The target is a bacterial protein of the PqqD family. Its binding site lies where a strand runs beside helices, offering exposed backbone next to a patch of hydrophobic side chains.

Target sequence: MKKSEVEKSKINLLDLIPVRNIKWEKKEDGLIILFKPKFEHAFFKKYVLPRLKKPYYKIKLDHVGSFTWELCDGSLRVKEVAKNLKDKFGEDVEPLYDRLALFLKSLEKTHLIFYKRQNK

The binder is a nanobody, starting from: EVQLVESGGGVVQPGRSLRLSCAASGFTIMLITMHWVRQAPGKGLEWIGNINYRGTTNYNPSLKSLVTISRDDSTNTLYLQMNSLRAEDTAIYYCARENSIFIAGGYLDYWGKGTLVTVSS

Predicted structure:
């Protein structure tokens, strides 16, 4: 992968505004659990999923992920999320932009977040 | 699109060495913890080891002296070096990607199709 293509991708991502799009809980220890449904097709989601003993996958976020998730409320661009992460965690999150980009792209690809445009 | 393609399997005599490759596309392996897992005929999955984003390796204690995991970040390729192969090492060998960035514990979200290694005299 060319270095310039990675840099352009990160710049485009930085202006997007992530918004939470799935059921989630905050535990007593402050860590977030995401509840990803096992079926996304509408028919199975409506008629099969409620009859399962475990209708979702639980995704447990760590301290950095939990902090990031709470910031994804539709009020901040990714660049602002990154600044908050750097301010909170310092060098422990490096390489920050690469790791944040992978995290957010994974969430968006599996529909756990979506992006909205900056102007409302 | 994430893809993992293992290669290097085949028939090999006991006592010999073999290096397996896992070519990754759609992501940069140096940012992600990568695993090797195998499944012998009629048995469950057996974890071999991993290499994390900082290059630290961890191995199944029962296999630690026999295997080495490495990667080449410039070719986005993961390797498994296996030495002193035994008949019990006959298995399908898979590479797998861990989804663990900002996730507690992590989980394996993408797997290759596997490459068969048969250790036979």
């Amino acid at each position: 992968m060319k270095k310039s293509e990675v840099e352009k991708s990160k710049i485009n991502l930085l202006d997007l505004i992530p918004v939470r799009n799935i059921k989630w809980e905050k535990k007593e220890d402050g860590l977030i659990i995401l509840f990803k449904p096992k079926f996304e097709h509408a028919f199975f989601k409506k008629y099969v999923l409620p009859r399962l003993k475990k209708p979702y996958y639980k995704i447990k976020l760590d301290h950095v992920g939990s902090f990031t998730w709470e910031l994804c409320d539709g009020s901040l661009r990714v660049k602002e999320v990154a600044k908050n992460l750097k301010d909170k965690f310092g060098e422990d999150v490096e390489p920050l932009y690469d790791r944040l980009a992978l995290f957010l792209k994974s969430l968006e690809k599996t529909h756990l977040i979506f992006y909205k445009r900056q102007n409302k | 699109e994430v893809q993992l393609v293992e290669s290097g399997g085949g028939v090999v005599q006991p006592g010999r060495s073999l290096r397996l490759s896992c070519a990754a596309s759609g992501f940069t392996i140096m940012l992600i913890t990568m695993h090797w897992v195998r499944q012998a005929p009629g048995k469950g999955l057996e974890w071999i080891g991993n290499i994390n984003y900082r290059g630290t390796t961890n191995y199944n204690p029962s296999l630690k002296s026999l295997v080495t995991i490495s990667r080449d970040d410039s070719t986005n390729t993961l390797y498994l070096q296996m030495n002193s192969l035994r008949a019990e090492d006959t298995a399908i060998y898979y590479c797998a990607r861990e989804n663990s960035i900002f996730i507690a514990g992590g989980y394996l979200d993408y797997w290759g199709k596997g490459t068969l290694v048969t250790v036979s005299s």

At the outset, the binder's CDR3 loop makes backbone hydrogen bonds to target K60 and D62, at the end of the strand, and sets its F102 among target V64, G65, R99, L100 and F103. CDR1 and CDR2 lean on the helix carrying target D98, R99 and L102. All structures and binding effects here come from computation, not experiment.

Trial 1, F102->R/Y110->V in CDR3, comes out far behind the starting design in the prediction. Binder Y110 only grazed target K109, whereas F102 sat among largely hydrophobic residues. The variant has no reliable placement, and putting a charge in that patch is the likelier cause.

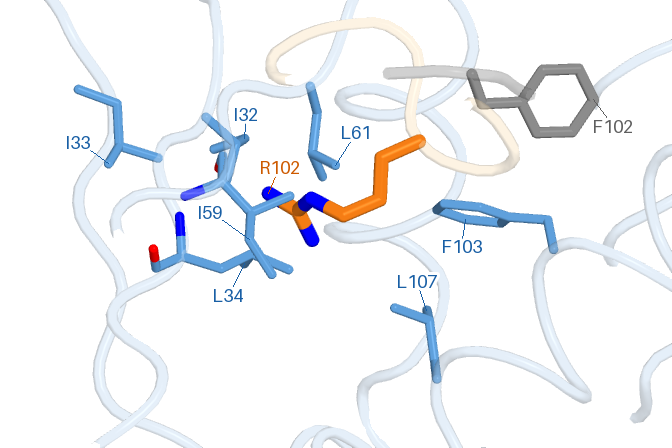
F102->R overlaid on the earlier pose, with the old side chain gray, the new one orange, and target residues including I59, L61 and F103 blue. The close-ups each come from a single predicted structure, whose polar contacts are dashed; the text follows the consensus of the predictions, so the two can differ.

Trial 2 makes F102->V alone and also lands far behind, with no dependable pose. Valine is hydrophobic too, but probably too short to span the space between target V64 and F103.

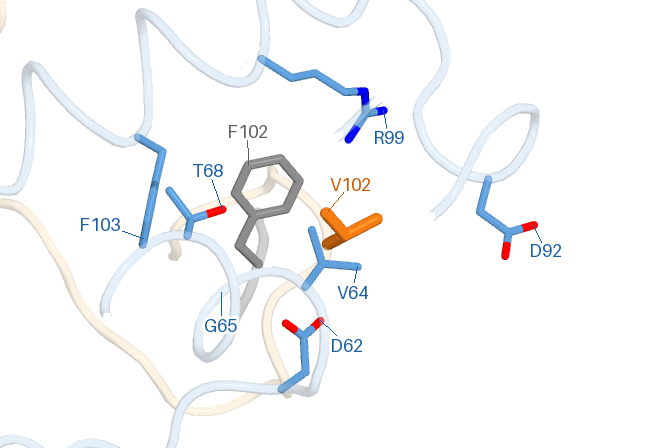
F102->V with target V64, G65, R99 and F103.

With F102->Y/A104->I, trial 3 comes out ahead in the prediction. Tyrosine keeps the ring's contacts except target R99, isoleucine adds target L61, and both retain their backbone hydrogen bonds. Binder L31 also gains a backbone bond to target R99. Neither mutation can be credited alone, and both enter the running best.

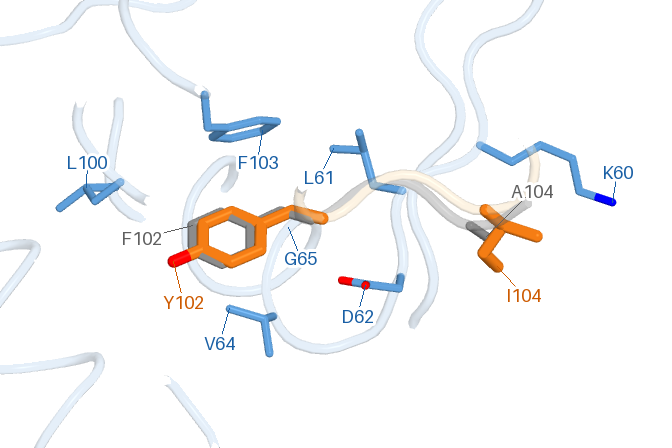
F102->Y/A104->I with target K60, L61, D62 and F103.

Trial 4, F27->P/I101->L/Y102->N, falls far behind the running best and cannot be placed with confidence. Binder F27 in CDR1 had no stable contact, while I101 touched target R99 and L102. Losing the ring at 102 is a plausible cause, though proline could also distort CDR1.

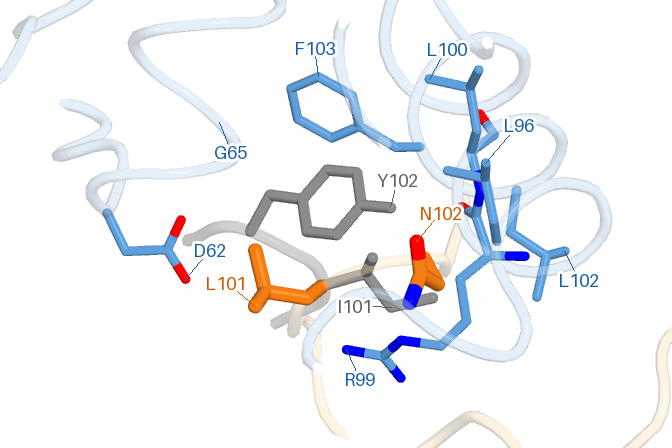
Y102->N/I101->L overlaid on the earlier pose, near target R99, L102 and F103.

The prediction puts trial 5, L31->Y/I101->N, far behind as well. Binder L31 in CDR1 and I101 both rested against target R99 and L102. A bulkier ring or a polar amide may suit that surface poorly, but no trustworthy pose emerges to show which.

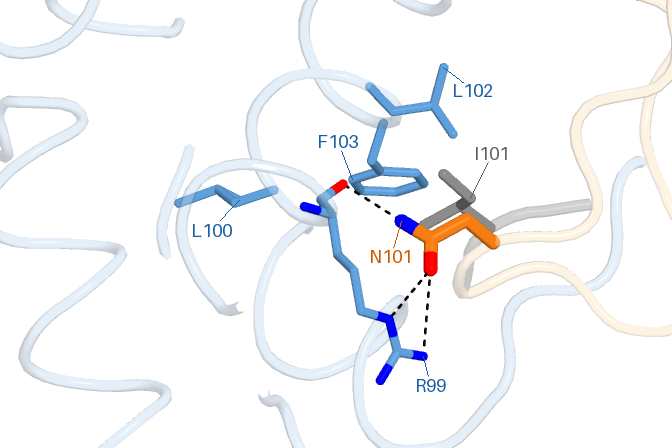
I101->N with target R99, L102 and F103.

Trial 6, I101->P, comes out ahead and joins the running best. Proline keeps target R99 and L102 and adds F103, and its rigidity may help shape the loop. Binder M30 now meets target P95, and binder Y102 regains target R99. In exchange, hydrogen bonds to target S106 and K109 disappear, as does binder I32's contact with target L102.

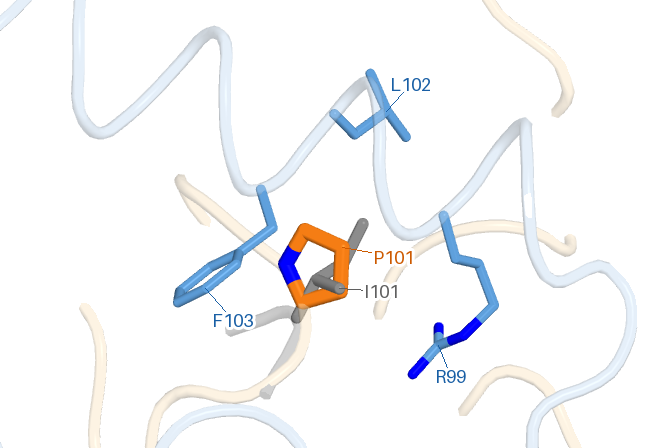
I101->P with target R99, L102 and F103.

I104->V, in trial 7, finishes about level. Valine gives up target L61 but keeps the backbone bond to target K60, suggesting that the extra reach matters little. The running best retains isoleucine.

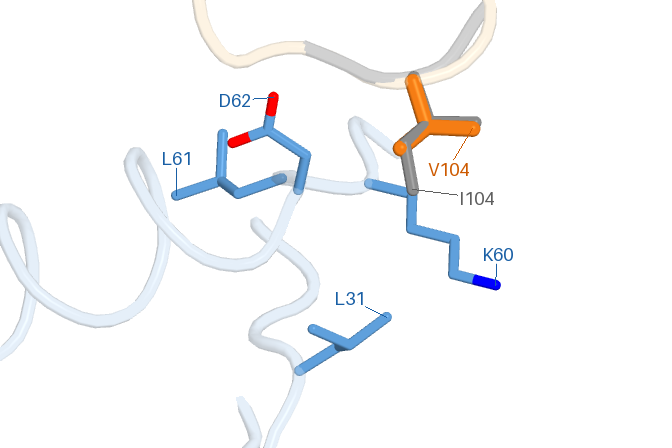
I104->V with target K60, L61 and D62.

Trial 8 pairs S100->F/I104->A and comes out behind in the prediction. Where serine only skimmed the helix, phenylalanine lies against target F103, S106 and L107. However, alanine loses target L61, and binder L31 loses target P95 and L102. The cost cannot be assigned to either mutation alone.

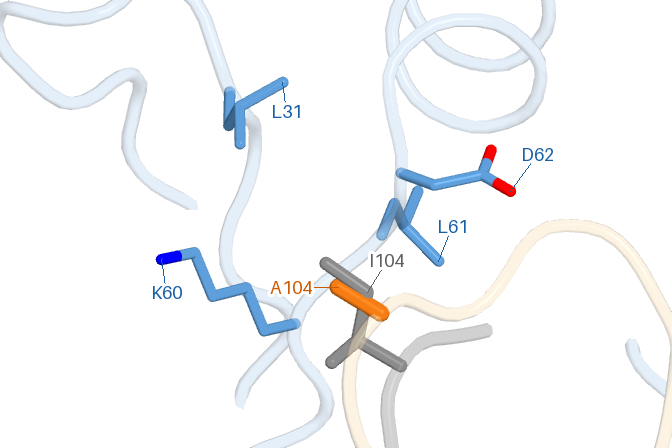
I104->A with target K60, L61 and D62.

In trial 9, N99->S/S100->F/G105->Y moves far ahead in the prediction. Binder position 99 still only brushes target S106. F100 now reaches target I59 and L112 as well as F103, S106 and L107, bridging strand and helix. Where glycine had no lasting contact, Y105 lies along target K58 and K60 and pairs its backbone with that of K60.

Elsewhere, binder Y102 gains a hydrogen bond to the backbone of target L100 and binder Y107 meets target K36, although binder L31 and P101 shed some contacts. Burying more hydrophobic surface while extending the backbone pairing plausibly explains the gain. All three mutations are carried forward.

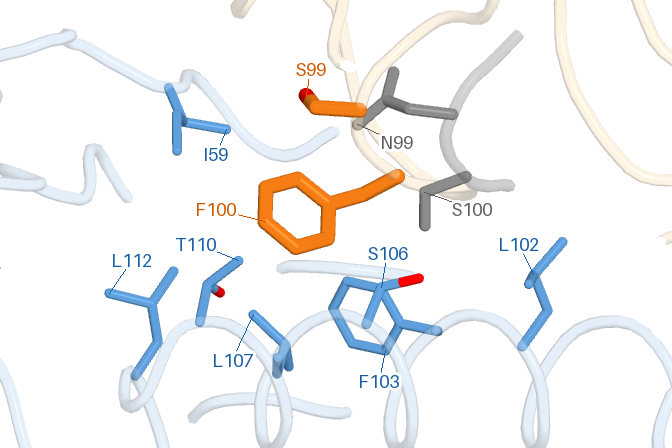
S100->F/N99->S with target I59, F103, S106, L107 and L112.

Trial 10, M30->F/R54->Y/Y105->L, ends far behind. F30 gains contact with target P95 and a backbone bond to target R99, but replacing R54 in CDR2 removes a hydrogen bond to the backbone of target D92. L105 keeps its backbone pairing yet no longer covers target K58 and K60, whose long side chains may prefer a flat ring.

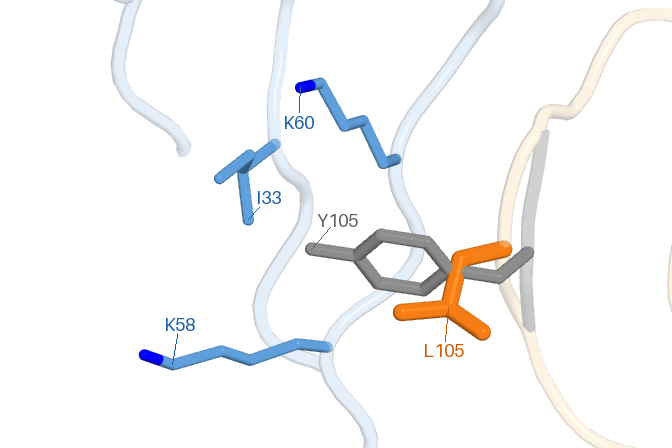
Y105->L with target I33, K58 and K60.

F100->V/Y102->R leaves trial 11 far behind, without a credible pose. Both rings that flanked target F103 are gone, one shortened and one replaced by a charge, which probably leaves the hydrophobic patch poorly filled.

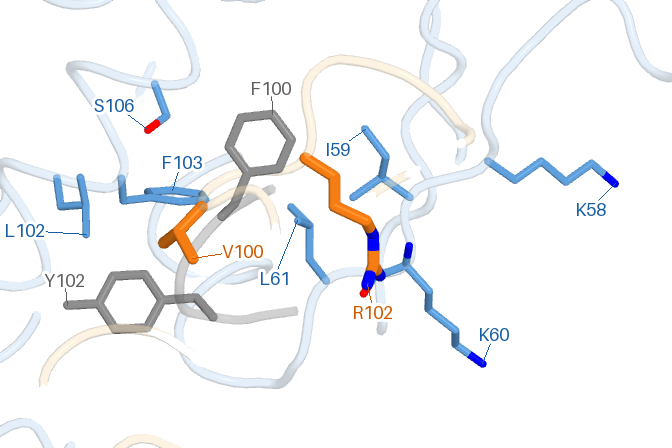
Y102->R/F100->V overlaid on the earlier pose, near target I59, L61 and F103.

Trial 12 introduces M30->W/F100->Y/P101->W and trails by a wide margin in the prediction. Binder M30 had little contact, but F100 and P101 sat directly against the helix around target F103. Added bulk may crowd that surface, though the placement is too uncertain to tell.

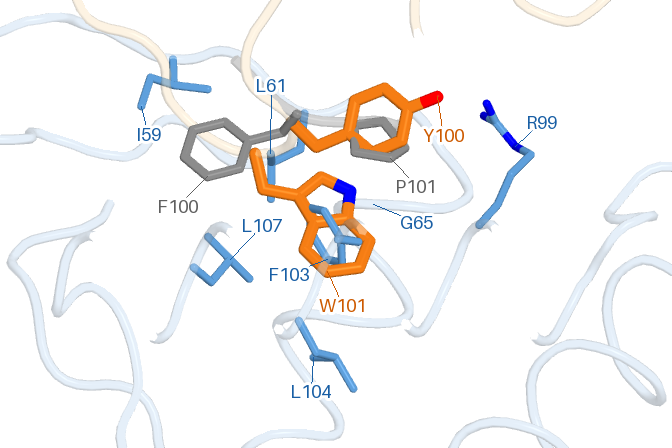
F100->Y/P101->W overlaid on the earlier pose, near target I59, F103 and L107.

For Y53->D/I103->F/I104->Y, trial 13, the result is far behind, with no settled pose. Binder Y53 had rested on target R99, I103 on target I59, and I104 on target K60 and D62. Aspartate removes a flat packing surface, and the new rings may disturb the fit along the strand.

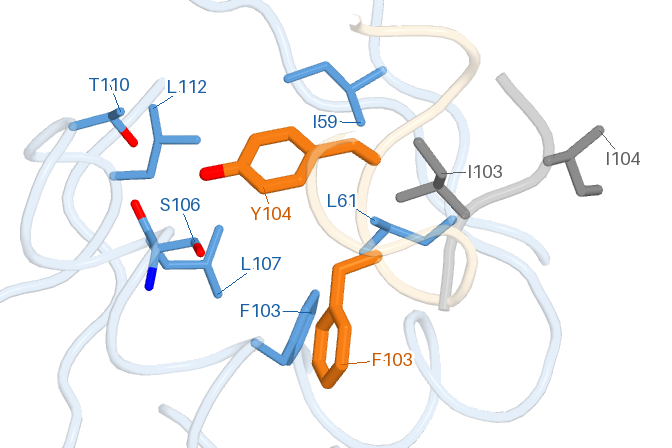
I103->F/I104->Y overlaid on the earlier pose, near target I59, L61 and F103.

Trial 14, F100->S/Y102->G/I103->V, drops far behind and yields no convincing complex. Each mutation shrinks a side chain that touched target I59 or F103, presumably stripping away much of the interface's hydrophobic core.

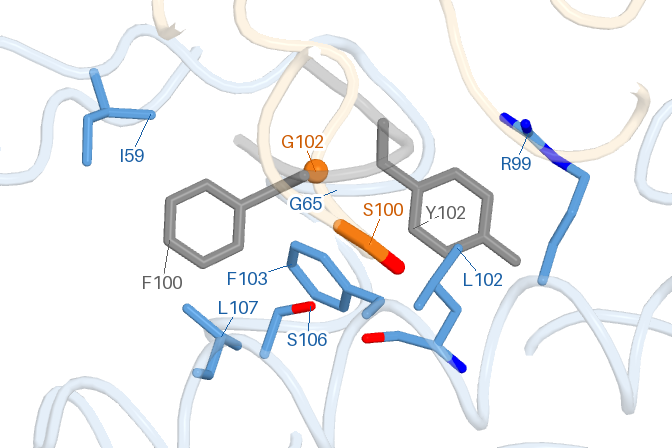
Y102->G/F100->S overlaid on the earlier pose, near target I59, G65 and F103.

On its own, F100->I puts trial 15 far behind in the prediction. Isoleucine keeps target F103 and S106 but misses I59, L107 and L112, and hydrogen bonds to target D92 and K109 vanish too. Hydrophobicity alone seems insufficient without the ring's reach.

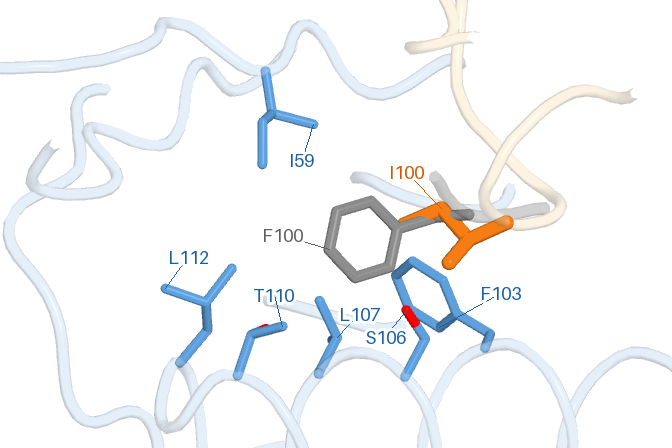
F100->I with target I59, F103, L107 and L112.

Trial 16, Y53->H/Y102->W/G106->M, comes out far behind. Histidine adds a hydrogen bond to target R99, but tryptophan loses the one to the backbone of target L100, and methionine finds no stable partner. Binder Y105 also loses target K58 and its backbone bond to target K60, perhaps because that arrangement depends on a flexible glycine next door.

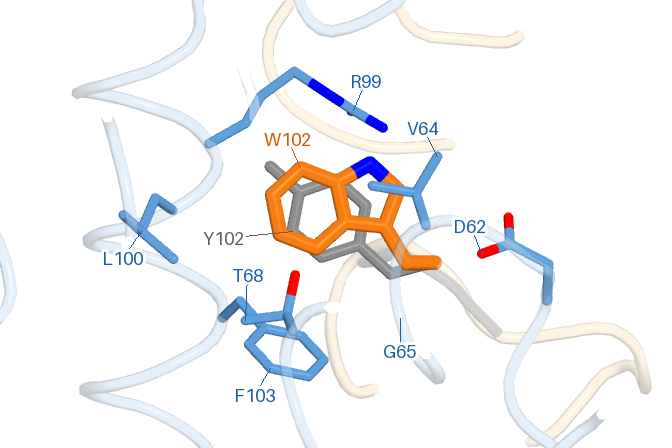
Y102->W with target D62, V64, L100 and F103.

Y102->W/I103->L, in trial 17, is likewise far behind in the prediction. Tryptophan reaches target L85 but again lacks the bond to target L100, while leucine only grazes target I59, where isoleucine fitted closely. Either loss could outweigh the new contacts.

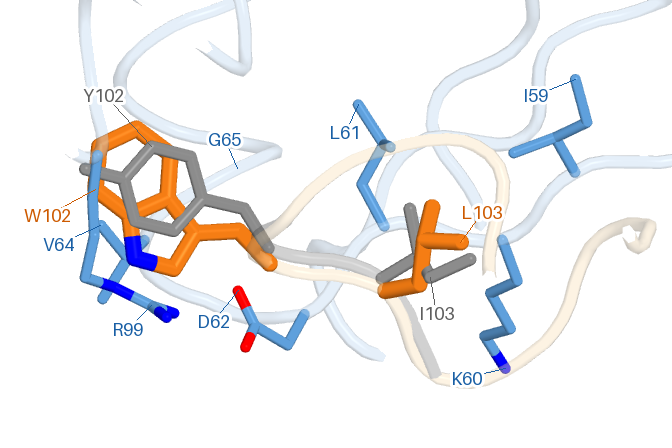
Y102->W/I103->L with target I59, D62, V64 and R99.

Trial 18 makes P101->F and falls far behind. Phenylalanine touches target L102 and F103 just as proline did, yet binder L31 loses its hold on target D98 and R99. The larger residue may push CDR1 off the helix.

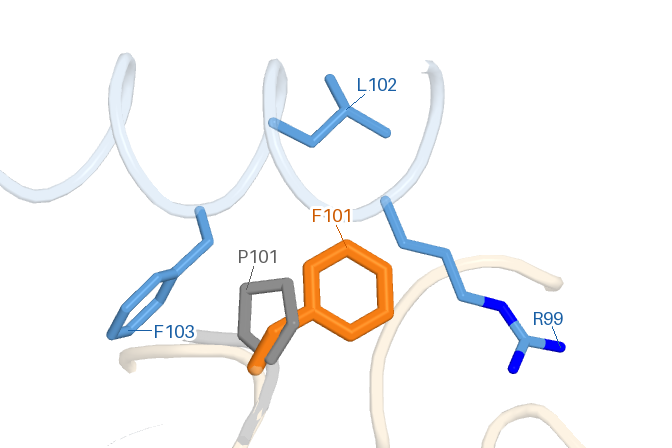
P101->F with target R99, L102 and F103.

The overall best is the design from trial 9, far ahead of the start in the prediction. It carries N99->S/S100->F/I101->P/F102->Y/A104->I/G105->Y.

Its sequence: EVQLVESGGGVVQPGRSLRLSCAASGFTIMLITMHWVRQAPGKGLEWIGNINYRGTTNYNPSLKSLVTISRDDSTNTLYLQMNSLRAEDTAIYYCARESFPYIIYGYLDYWGKGTLVTVSS

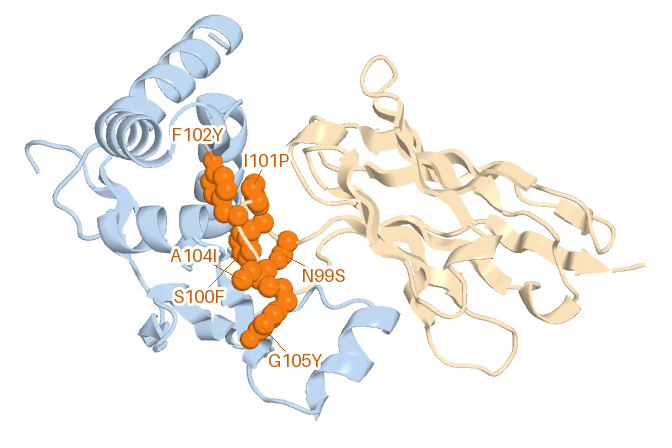
The final complex, with the target pale blue, the binder pale orange and side chains that differ from the start as orange spheres.

Against this target, the predictions favor a CDR3 that pairs its backbone with target K60 and D62 while laying aromatic rings on the neighboring hydrophobic patch. That means phenylalanine at binder position 100, reaching target I59, L107 and L112, and tyrosine at 102, bonding to the backbone of target L100, with a compact proline between them. Along the strand, the favored binder has isoleucine at 103, isoleucine or valine at 104, tyrosine at 105 and glycine at 106, though 103, 105 and 106 change only alongside other positions. Binder L31, Y53 and R54 support the interface around target D92, D98 and R99.

The predictions disfavor small or charged residues at binder position 102, smaller side chains at 100 in the final loop, and bulky rings at 101. They also caution against gaining a local contact at the expense of the backbone pairing or the supporting loops.